# An antibody Fv against a YhcH/YjgK/YiaL family protein

The target is a YhcH/YjgK/YiaL family protein from Opitutaceae, or possibly one domain of it.

Target sequence: MIFDTLANARRYAGLHPGFDASFDYLRRFDHATPDGRHDIDGDRIYALVQSYETRPAEAPDKFFETHRRYIDIQYLVAGEEAIPCVPAARLTTQQTYDAQRDLLLYTDCMHETPALSEFCPGDFAIYFPEDAHKPGCTLRPGHSANVRKIVIKIAV

Starting Fv: VH: QVQLQQWGAGLLKPSETLSLTCAVYGGSFSRAAFSWIRQPPGKGLEWIGEIGYSGSPYYNPSLKSRVTISVDTSKNQFSLKLSSVTAADTAVYYCARAARLKNGYLTDNWGQGTLVTVSS VL: DVVMTQSPLSLPVTPGEPASISCRSSQSLENPSGLSLLDWYLQKPGQSPQLLIYLASNRASGVPDRFSGSGSGTDFTLKISRVEAEDVGVYYCMQTLKYLYTFGQGTKVEIK

A model of the two together, with the target as the first chain:
């Protein structure tokens, strides 16, 4: 997994042919863009513009997740967010892979502290299929935040 | 089996402090949320607030100035205090635990309920 | 606040017949993972509420398969394929996406 600011994105562009178009979309993003799906290159590359409130990482609705068909670039537009990340090989799957959502959920059967990315506006992370990540977590205990985020889905 | 048992005084005068305790048997506090919910007689359910094992509570904004939820991890207990009660606080009060099962799926368990009556 | 609206509020049934309860939220209940944070509870007479359905469509442990949940976003439905006498009580939907967790008004299911 990668965690950096958009200003440094060029150093990662060579890792996948879809990354240049993805970073260009983020640099040109218009804050008036409505929430929902926006295609960059059909189903190969698309953006999900999202708004939600953060929850504690221990909340019962918070899961580590992976995606099989897509790489995530998660970019924070507004607010604050924490995203724990663990190699999926260290976790036990919770349920069968959901092909319609491209989603595999994991149990928190770990004894180790996850790598924690603390997002400010302008930060991004890249999650590959082996990166189990837990989106939407509160950064500061007791302080839920309203988040605006772009998740770019890039076909592997 | 996870079971919740709750206790506390059921009859209060106006301006007193409601105090209820809920004990959790057969389950841990880790990776769980502990909640208080109330139900006025003949009415629907109202969420009061929740707390995780870390001790950071979240409250219904309409009650926030009067409510305290706390956890005692050494006893596997959590509690509700509601200050300055009025007749409008008359309700059955429930404690509840929401957690993941060993397989990671969600479950919850509720206490038996405590009728709290505030005299008019 | 997320307002949860149930219909109908009263549902007289005959045993053996199907029943359906609607729940509508004032805003989407999808979390960042695409999961709908909508639960269904049954409160039988004189009892505490019990979980029937979580994440819109998953039956809780021990819940008979005649109960099913469906829907996403803002519109959700609980169905009972064949109502039994033990299914009487008040059904509530609840959202847990936003911290002021909110319930629907309840649907009272009773035998005609």
């Amino acid at each position: 997994m990668i965690f950096d600011t958009l200003a440094n994105a060029r150093r990662y562009a060579g890792l996948h042919p879809g990354f240049d178009a993805s970073f260009d979309y983020l640099r040109r993003f218009d804050h008036a863009t409505p929430d929902g799906r926006h295609d960059i290159d059909g189903d190969r590359i698309y953006a999900l513009v999202q708004s939600y409130e953060t929850r504690p990482a221990e909340a019962p609705d918070k899961f580590f997740e992976t995606h099989r068909r897509y790489i995530d670039i998660q970019y924070l537009v507004a607010g604050e967010e924490a995203i724990p990340c663990v190699p999926a090989a260290r976790l036990t799957t919770q349920q069968t892979y959901d092909a319609q959502r491209d989603l595999l959920l994991y149990t928190d059967c770990m004894h180790e502290t996850p790598a924690l990315s603390e997002f400010c506006p302008g930060d991004f992370a890249i999650y590959f299929p082996e990166d189990a990540h837990k989106p939407g977590c509160t950064l500061r205990p007791g302080h839920s935040a309203n988040v605006r985020k772009i998740v770019i889905k890039i076909a592997v | 089996q996870v079971q919740l048992q709750q206790w506390g005084a059921g009859l209060l005068k106006p301006s007193e402090t409601l105090s209820l305790t809920c004990a959790v048997y057969g389950g841990s506090f880790s990776r769980a949320a502990f909640s208080w919910i109330r139900q006025p007689p003949g009415k629907g359910l109202e969420w009061i607030g929740e707390i995780g094992y870390s001790g950071s509570p979240y409250y219904n904004p309409s009650l926030k100035s009067r409510v305290t939820i706390s956890v005692d991890t050494s006893k596997n207990q959590f509690s509700l205090k509601l200050s300055s009660v009025t007749a409008a606080d008359t309700a059955v009060y429930y404690c509840a635990r929401a957690a993941r099962l060993k397989n990671g799926y969600l479950t919850d368990n509720w206490g038996q309920g405590t009728l709290v009556t505030v005299s008019s | 606040d997320v307002v949860m609206t149930q219909s109908p509020l009263s549902l007289p049934v005959t045993p053996g017949e199907p029943a359906s309860i609607s729940c509508r939220s004032s805003q989407s209940l999808e979390n960042p993972s695409g999961l709908s944070l909508l639960d269904w509870y049954l409160q039988k007479p004189g009892q505490s509420p019990q979980l029937l359905i979580y994440l819109a469509s998953n039956r809780a442990s021990g819940v008979p398969d005649r109960f099913s949940g469906s829907g996403s976003g803002t519109d959700f439905t609980l169905k009972i394929s064949r109502v039994e006498a033990e299914d009487v009580g008040v059904y509530y939907c609840m959202q847990t996406l936003k911290y002021l967790y909110t319930f629907g008004q309840g649907t009272k299911v009773e035998i005609k």

The site combines target strand residues, including Y52, E53, F63 and E65, with loops carrying R55, P56, P60, R101 and G142. Numbering is sequential along each chain and follows no antibody scheme. All the structures and binding outcomes here are computed predictions, and none has been measured. Each mutant is built on the running best, initially the starting Fv.

## CDR-L1 and CDR-H3

The first mutant is heavy-chain F34W + light-chain S33I. The phenylalanine, in CDR-H1, makes no lasting contact with the target, while the serine, in CDR-L1, hydrogen-bonds to target E65. In the prediction, the pair appears highly detrimental to binding, and no reliable bound arrangement emerges. Isoleucine cannot donate a hydrogen bond to a carboxylate, and tryptophan could disturb the packing beneath CDR-H1, so either might be responsible.

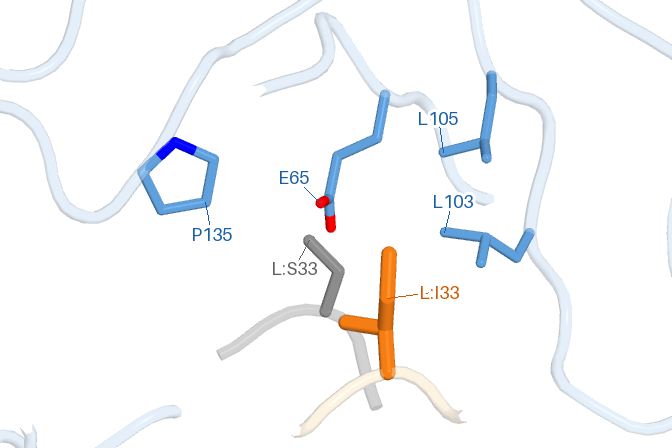
Light-chain S33I, with the old side chain in gray, the new one in orange, and target E65, L103, L105 and P135 in blue. Dashes in these pictures mark polar contacts in a single prediction; the text counts only contacts that most of the models share.

Heavy-chain N103D + L106Y alters CDR-H3, where the asparagine grazes target Q94 and T107 and the leucine rests on target P60. Relative to the running best, these mutations seem to leave predicted complex formation essentially unaffected, and they are not kept. The aspartate finds no steady partner, and the tyrosine takes over the packing on the proline, which can probably accept either an aliphatic or an aromatic neighbor.

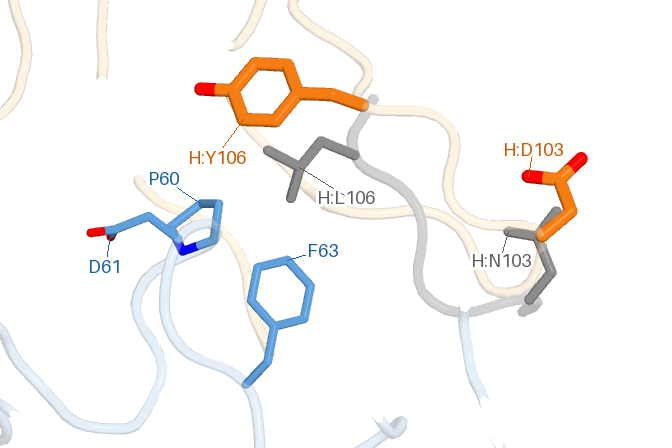
Heavy-chain N103D + L106Y with target P60, D61 and F63.

## Around target R55 and P56

Light-chain Y101N replaces a CDR-L3 tyrosine that both lies against target R55 and hydrogen-bonds to it. The modelled complex is likely looser than with the running best. Asparagine keeps a hydrogen bond to the arginine, and the backbone of light-chain K98 adds one, but the packing is gone. Heavy-chain R100 also loses its hydrogen bond to the backbone of target K62. I infer that polar contacts alone do not make up for the ring.

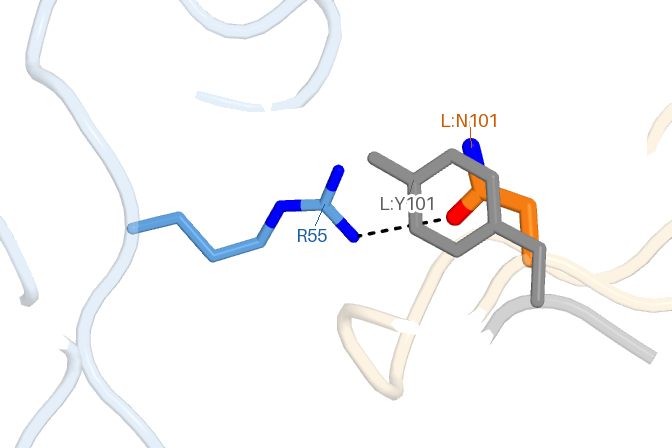
Light-chain Y101N beside target R55.

Next is heavy-chain Y58L + Y105R. Heavy-chain Y58, in CDR-H2, sits against target P56 and G142 and hydrogen-bonds to the glycine's backbone, whereas heavy-chain Y105 has no persistent target contact. The combination appears detrimental to predicted binding. Leucine retains only the proline contact, the arginine engages nothing steadily, and the bond from heavy-chain R100 to target K62 is again lost. Leucine's shorter reach is a plausible cause, though the added charge in CDR-H3 may contribute.

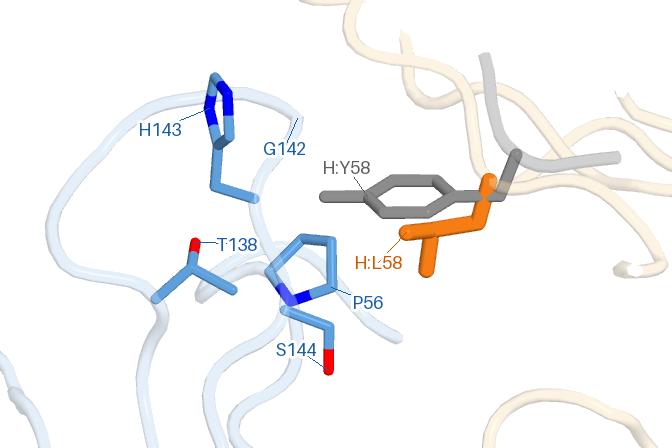
Heavy-chain Y58L with target P56, T138, G142, H143 and S144.

Heavy-chain Y58V + G104A changes that same partner of target P56 and G142, along with a CDR-H3 glycine whose backbone hydrogen-bonds to target Q94. Compared with the running best, the pair is predicted to strongly disfavor complex formation. The Fv cannot be placed on the target with any certainty. Valine may be too short to cover the target loops, and even a methyl group could strain a turn that relies on glycine.

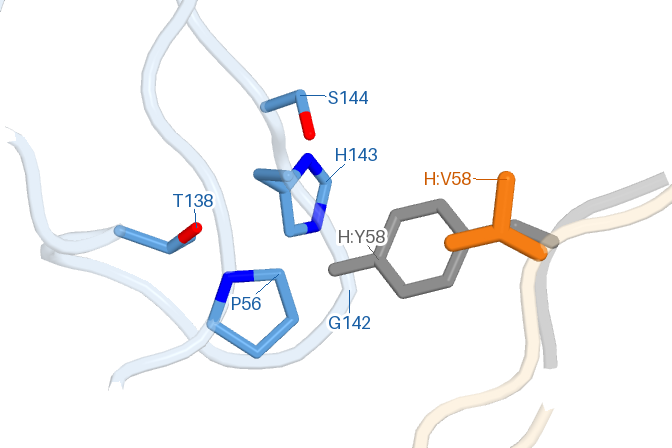
Heavy-chain Y58V with target P56, T138, G142, H143 and S144.

## The glycines of CDR-H3 and CDR-L1

Heavy-chain G104R + light-chain G34S gives side chains to glycines whose backbones hydrogen-bond to target Q94 and R101, respectively. The computed complex is likely far looser than with the running best. The serine preserves its backbone bond, but the new arginine has no stable hold on the target, and heavy-chain R100 lets go of the target K62 backbone. The losses point toward a disturbed CDR-H3, without clearing the serine.

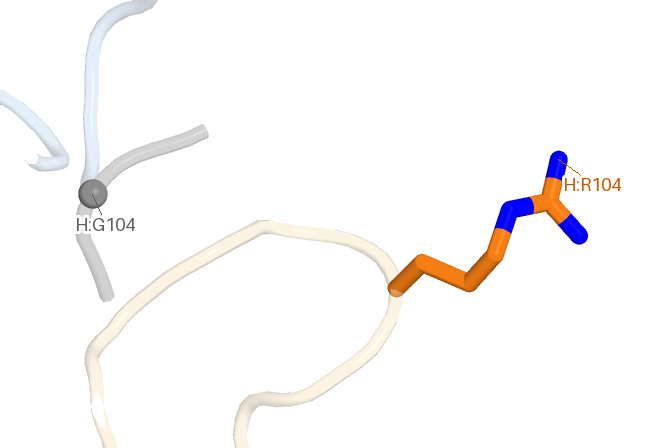
Heavy-chain G104R, with the old binder overlaid on the new pose and no target residue near enough to draw.

Heavy-chain G104R + light-chain Y101I mutates the glycine bonded to target Q94 and the tyrosine that packs and bonds with target R55. This pairing appears severely detrimental to modelled binding, leaving no trustworthy complex to inspect. Isoleucine offers the target arginine neither ring nor hydroxyl. Every mutant lacking heavy-chain G104 fares very poorly, which suggests that the loop needs glycine's flexibility or small size, although each carries a second mutation.

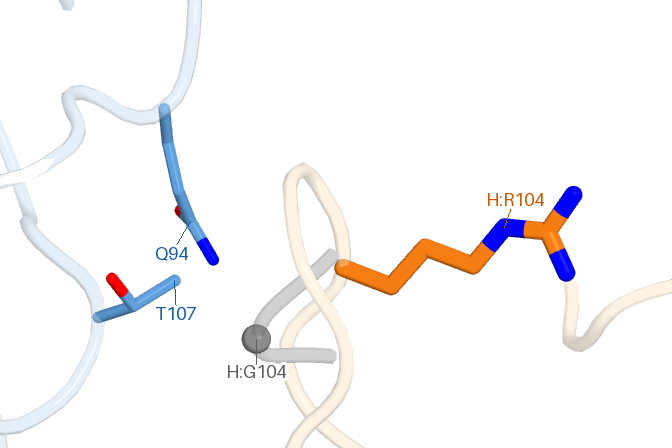
Heavy-chain G104R with target Q94 and T107.

## The light chain at target F63 and E53

In light-chain L35T + K98Q, the original leucine leans on target F63 and the lysine lies along target E53. Relative to the running best, the mutations seem to weigh heavily against complex formation in the prediction. No dependable pose is found, so any explanation rests on chemistry alone. Threonine offers less hydrophobic surface to the phenyl ring, and glutamine removes a positive charge beside a carboxylate. The starting Fv remains the running best.

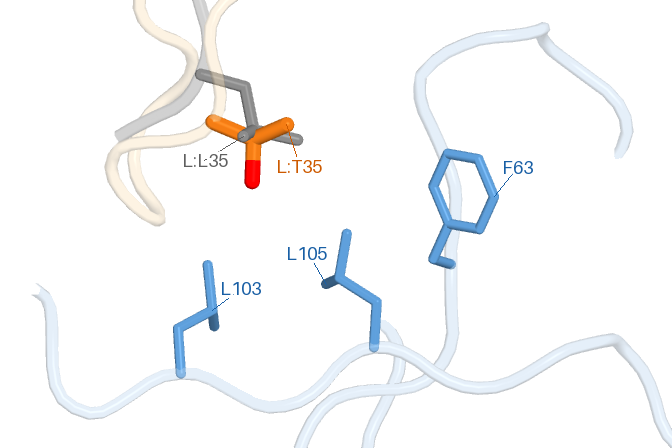
Light-chain L35T with target F63, L103 and L105.

## The base of CDR-H3

Heavy-chain A98R lengthens a residue that only brushes target P60. The predicted complex is likely tighter than with the running best, and the mutation is carried forward. The arginine now packs against the proline, and heavy-chain S56 comes to rest on target P141. No salt bridge appears, so the gain probably comes from the long side chain filling space that alanine leaves open.

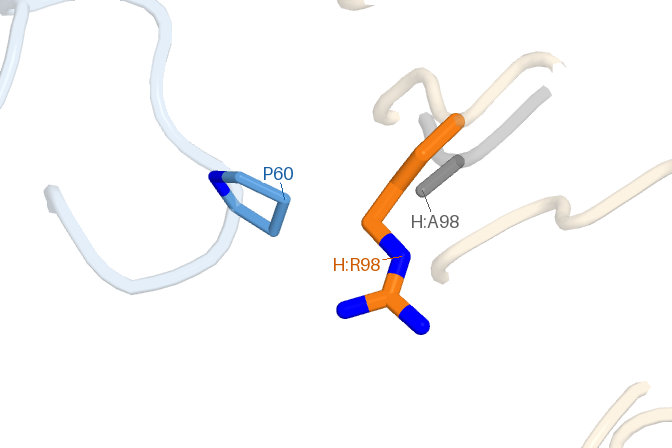
Heavy-chain A98R beside target P60.

## The heavy-chain loops and CDR-L3

Heavy-chain Y58F + light-chain K98R comes next. In the running best, the tyrosine contacts target P56, G142 and S144 and bonds to the glycine's backbone, while the lysine now just skims target E53 and N146. The pair appears beneficial to predicted binding, and both mutations join the running best. Phenylalanine keeps the packing without the hydrogen bond, and the arginine forms a hydrogen bond to target N146. The hydroxyl thus looks dispensable, and the guanidinium's reach may explain the gain, but neither mutation is tested alone.

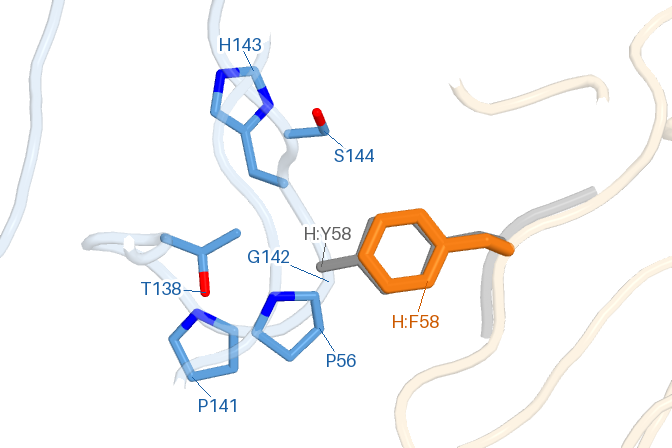
Heavy-chain Y58F with target P56, T138, P141, G142, H143 and S144.

Heavy-chain R31G + A99P changes a CDR-H1 arginine, which at this stage lies on target M110, and a CDR-H3 alanine in glancing contact with target P60. Against the running best, this mutant seems to disfavor computed complex formation. Glycine gives up the methionine contact, and the new proline touches the target no more than alanine does. Nearby packing shifts too: heavy-chain R100 leaves target P60, while heavy-chain L101 and light-chain L35 settle on target F63. The cost could lie in the lost contact or in proline's constraint on the backbone.

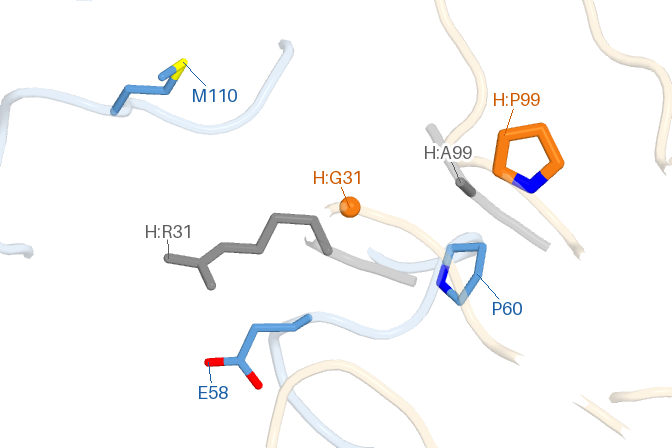
Heavy-chain R31G + A99P with target E58, P60 and M110.

Heavy-chain S56A + light-chain Y99F removes a hydroxyl from each chain. The serine is at the fringe of target P141 and G142. The tyrosine packs against target R55 and S144, hydrogen-bonds to that arginine, and bonds through its backbone to target E53. The modelled complex is likely looser than with the running best. Phenylalanine keeps everything except the bond to the arginine, and alanine packs on target P141. The missing bond is a candidate cause, but the contacts do not settle it.

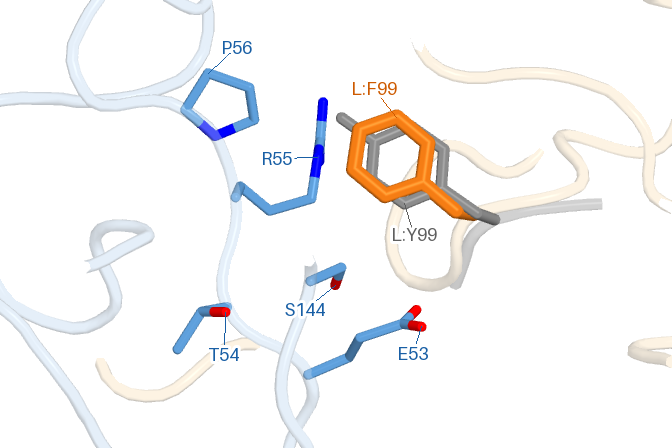
Light-chain Y99F with target E53, T54, R55, P56 and S144.

Heavy-chain F58L, on its own, replaces the ring lying across target P56, G142 and S144. It appears strongly detrimental to predicted binding. Leucine holds none of those contacts, and light-chain Y99 loses its hydrogen bond to target R55, although heavy-chain Y53 picks up target E58. Hydrophobicity alone seems insufficient here. A need for a broad, flat ring would also fit the earlier leucine and valine mutants.

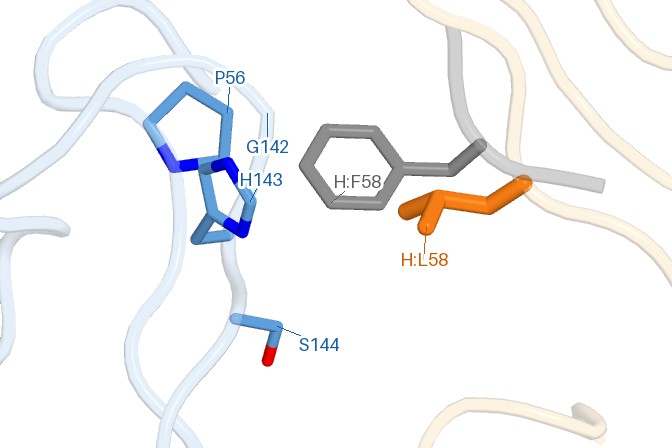
Heavy-chain F58L with target P56, G142, H143 and S144.

Heavy-chain F58Y + light-chain L97V returns the hydroxyl to the ring on target P56, G142 and S144, and shortens a CDR-L3 leucine that hardly reaches target E53 and R55. Relative to the running best, the pair seems to favor predicted complex formation, and it is kept. Tyrosine packs on target P56 and G142 and regains the backbone bond, while valine stays peripheral. Light-chain Y99 gains packing on target P56 yet loses its bond to target R55, so that bond is apparently not essential. Either the restored hydroxyl or a subtle reseating of CDR-L3 could account for the improvement.

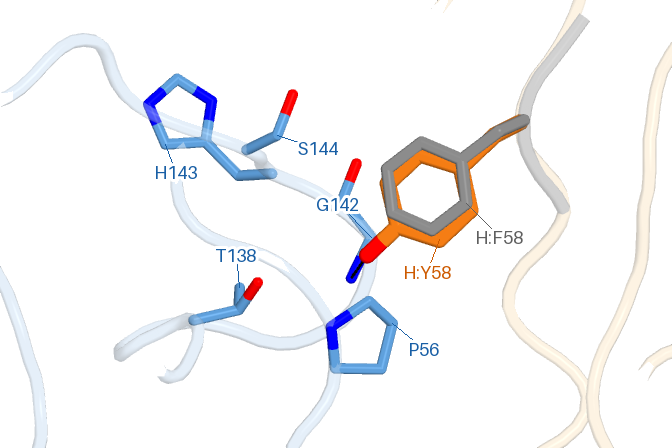
Heavy-chain F58Y with target P56, T138, G142, H143 and S144.

## The whole interface

The overall best design carries heavy-chain A98R and light-chain L97V + K98R. It is predicted to bind far better than the starting Fv, with a well-defined modelled interface.

Final Fv: VH: QVQLQQWGAGLLKPSETLSLTCAVYGGSFSRAAFSWIRQPPGKGLEWIGEIGYSGSPYYNPSLKSRVTISVDTSKNQFSLKLSSVTAADTAVYYCARRARLKNGYLTDNWGQGTLVTVSS VL: DVVMTQSPLSLPVTPGEPASISCRSSQSLENPSGLSLLDWYLQKPGQSPQLLIYLASNRASGVPDRFSGSGSGTDFTLKISRVEAEDVGVYYCMQTVRYLYTFGQGTKVEIK

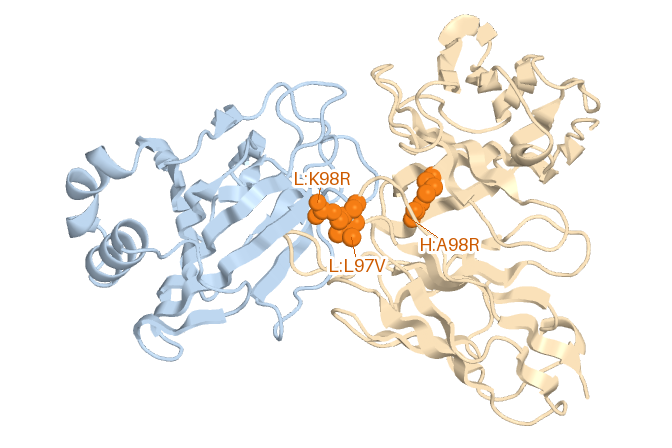
The final complex, with the target in pale blue, the binder in pale orange, and side chains that differ from the start as orange spheres.

The predictions favor aromatic rings around target R55 and P56. The clearest evidence is for tyrosine or phenylalanine at heavy-chain 58 and tyrosine at light-chain 101, with less direct support for tyrosine at light-chain 99. Target P60 is better covered by arginine than by alanine at heavy-chain 98, and it seems to accept leucine or tyrosine at heavy-chain 106. Light-chain R98, reaching target E53 and N146, is favored in combination with light-chain V97.

Paired mutations argue more tentatively for keeping heavy-chain G104, a long side chain at heavy-chain 31 against target M110, a small hydrogen-bond donor at light-chain 33 for target E65, and a hydrophobe at light-chain 35 for target F63. Above all, the predictions advise against trading the rings at heavy-chain 58 and light-chain 101 for smaller side chains, even ones that remain hydrophobic or preserve a hydrogen bond.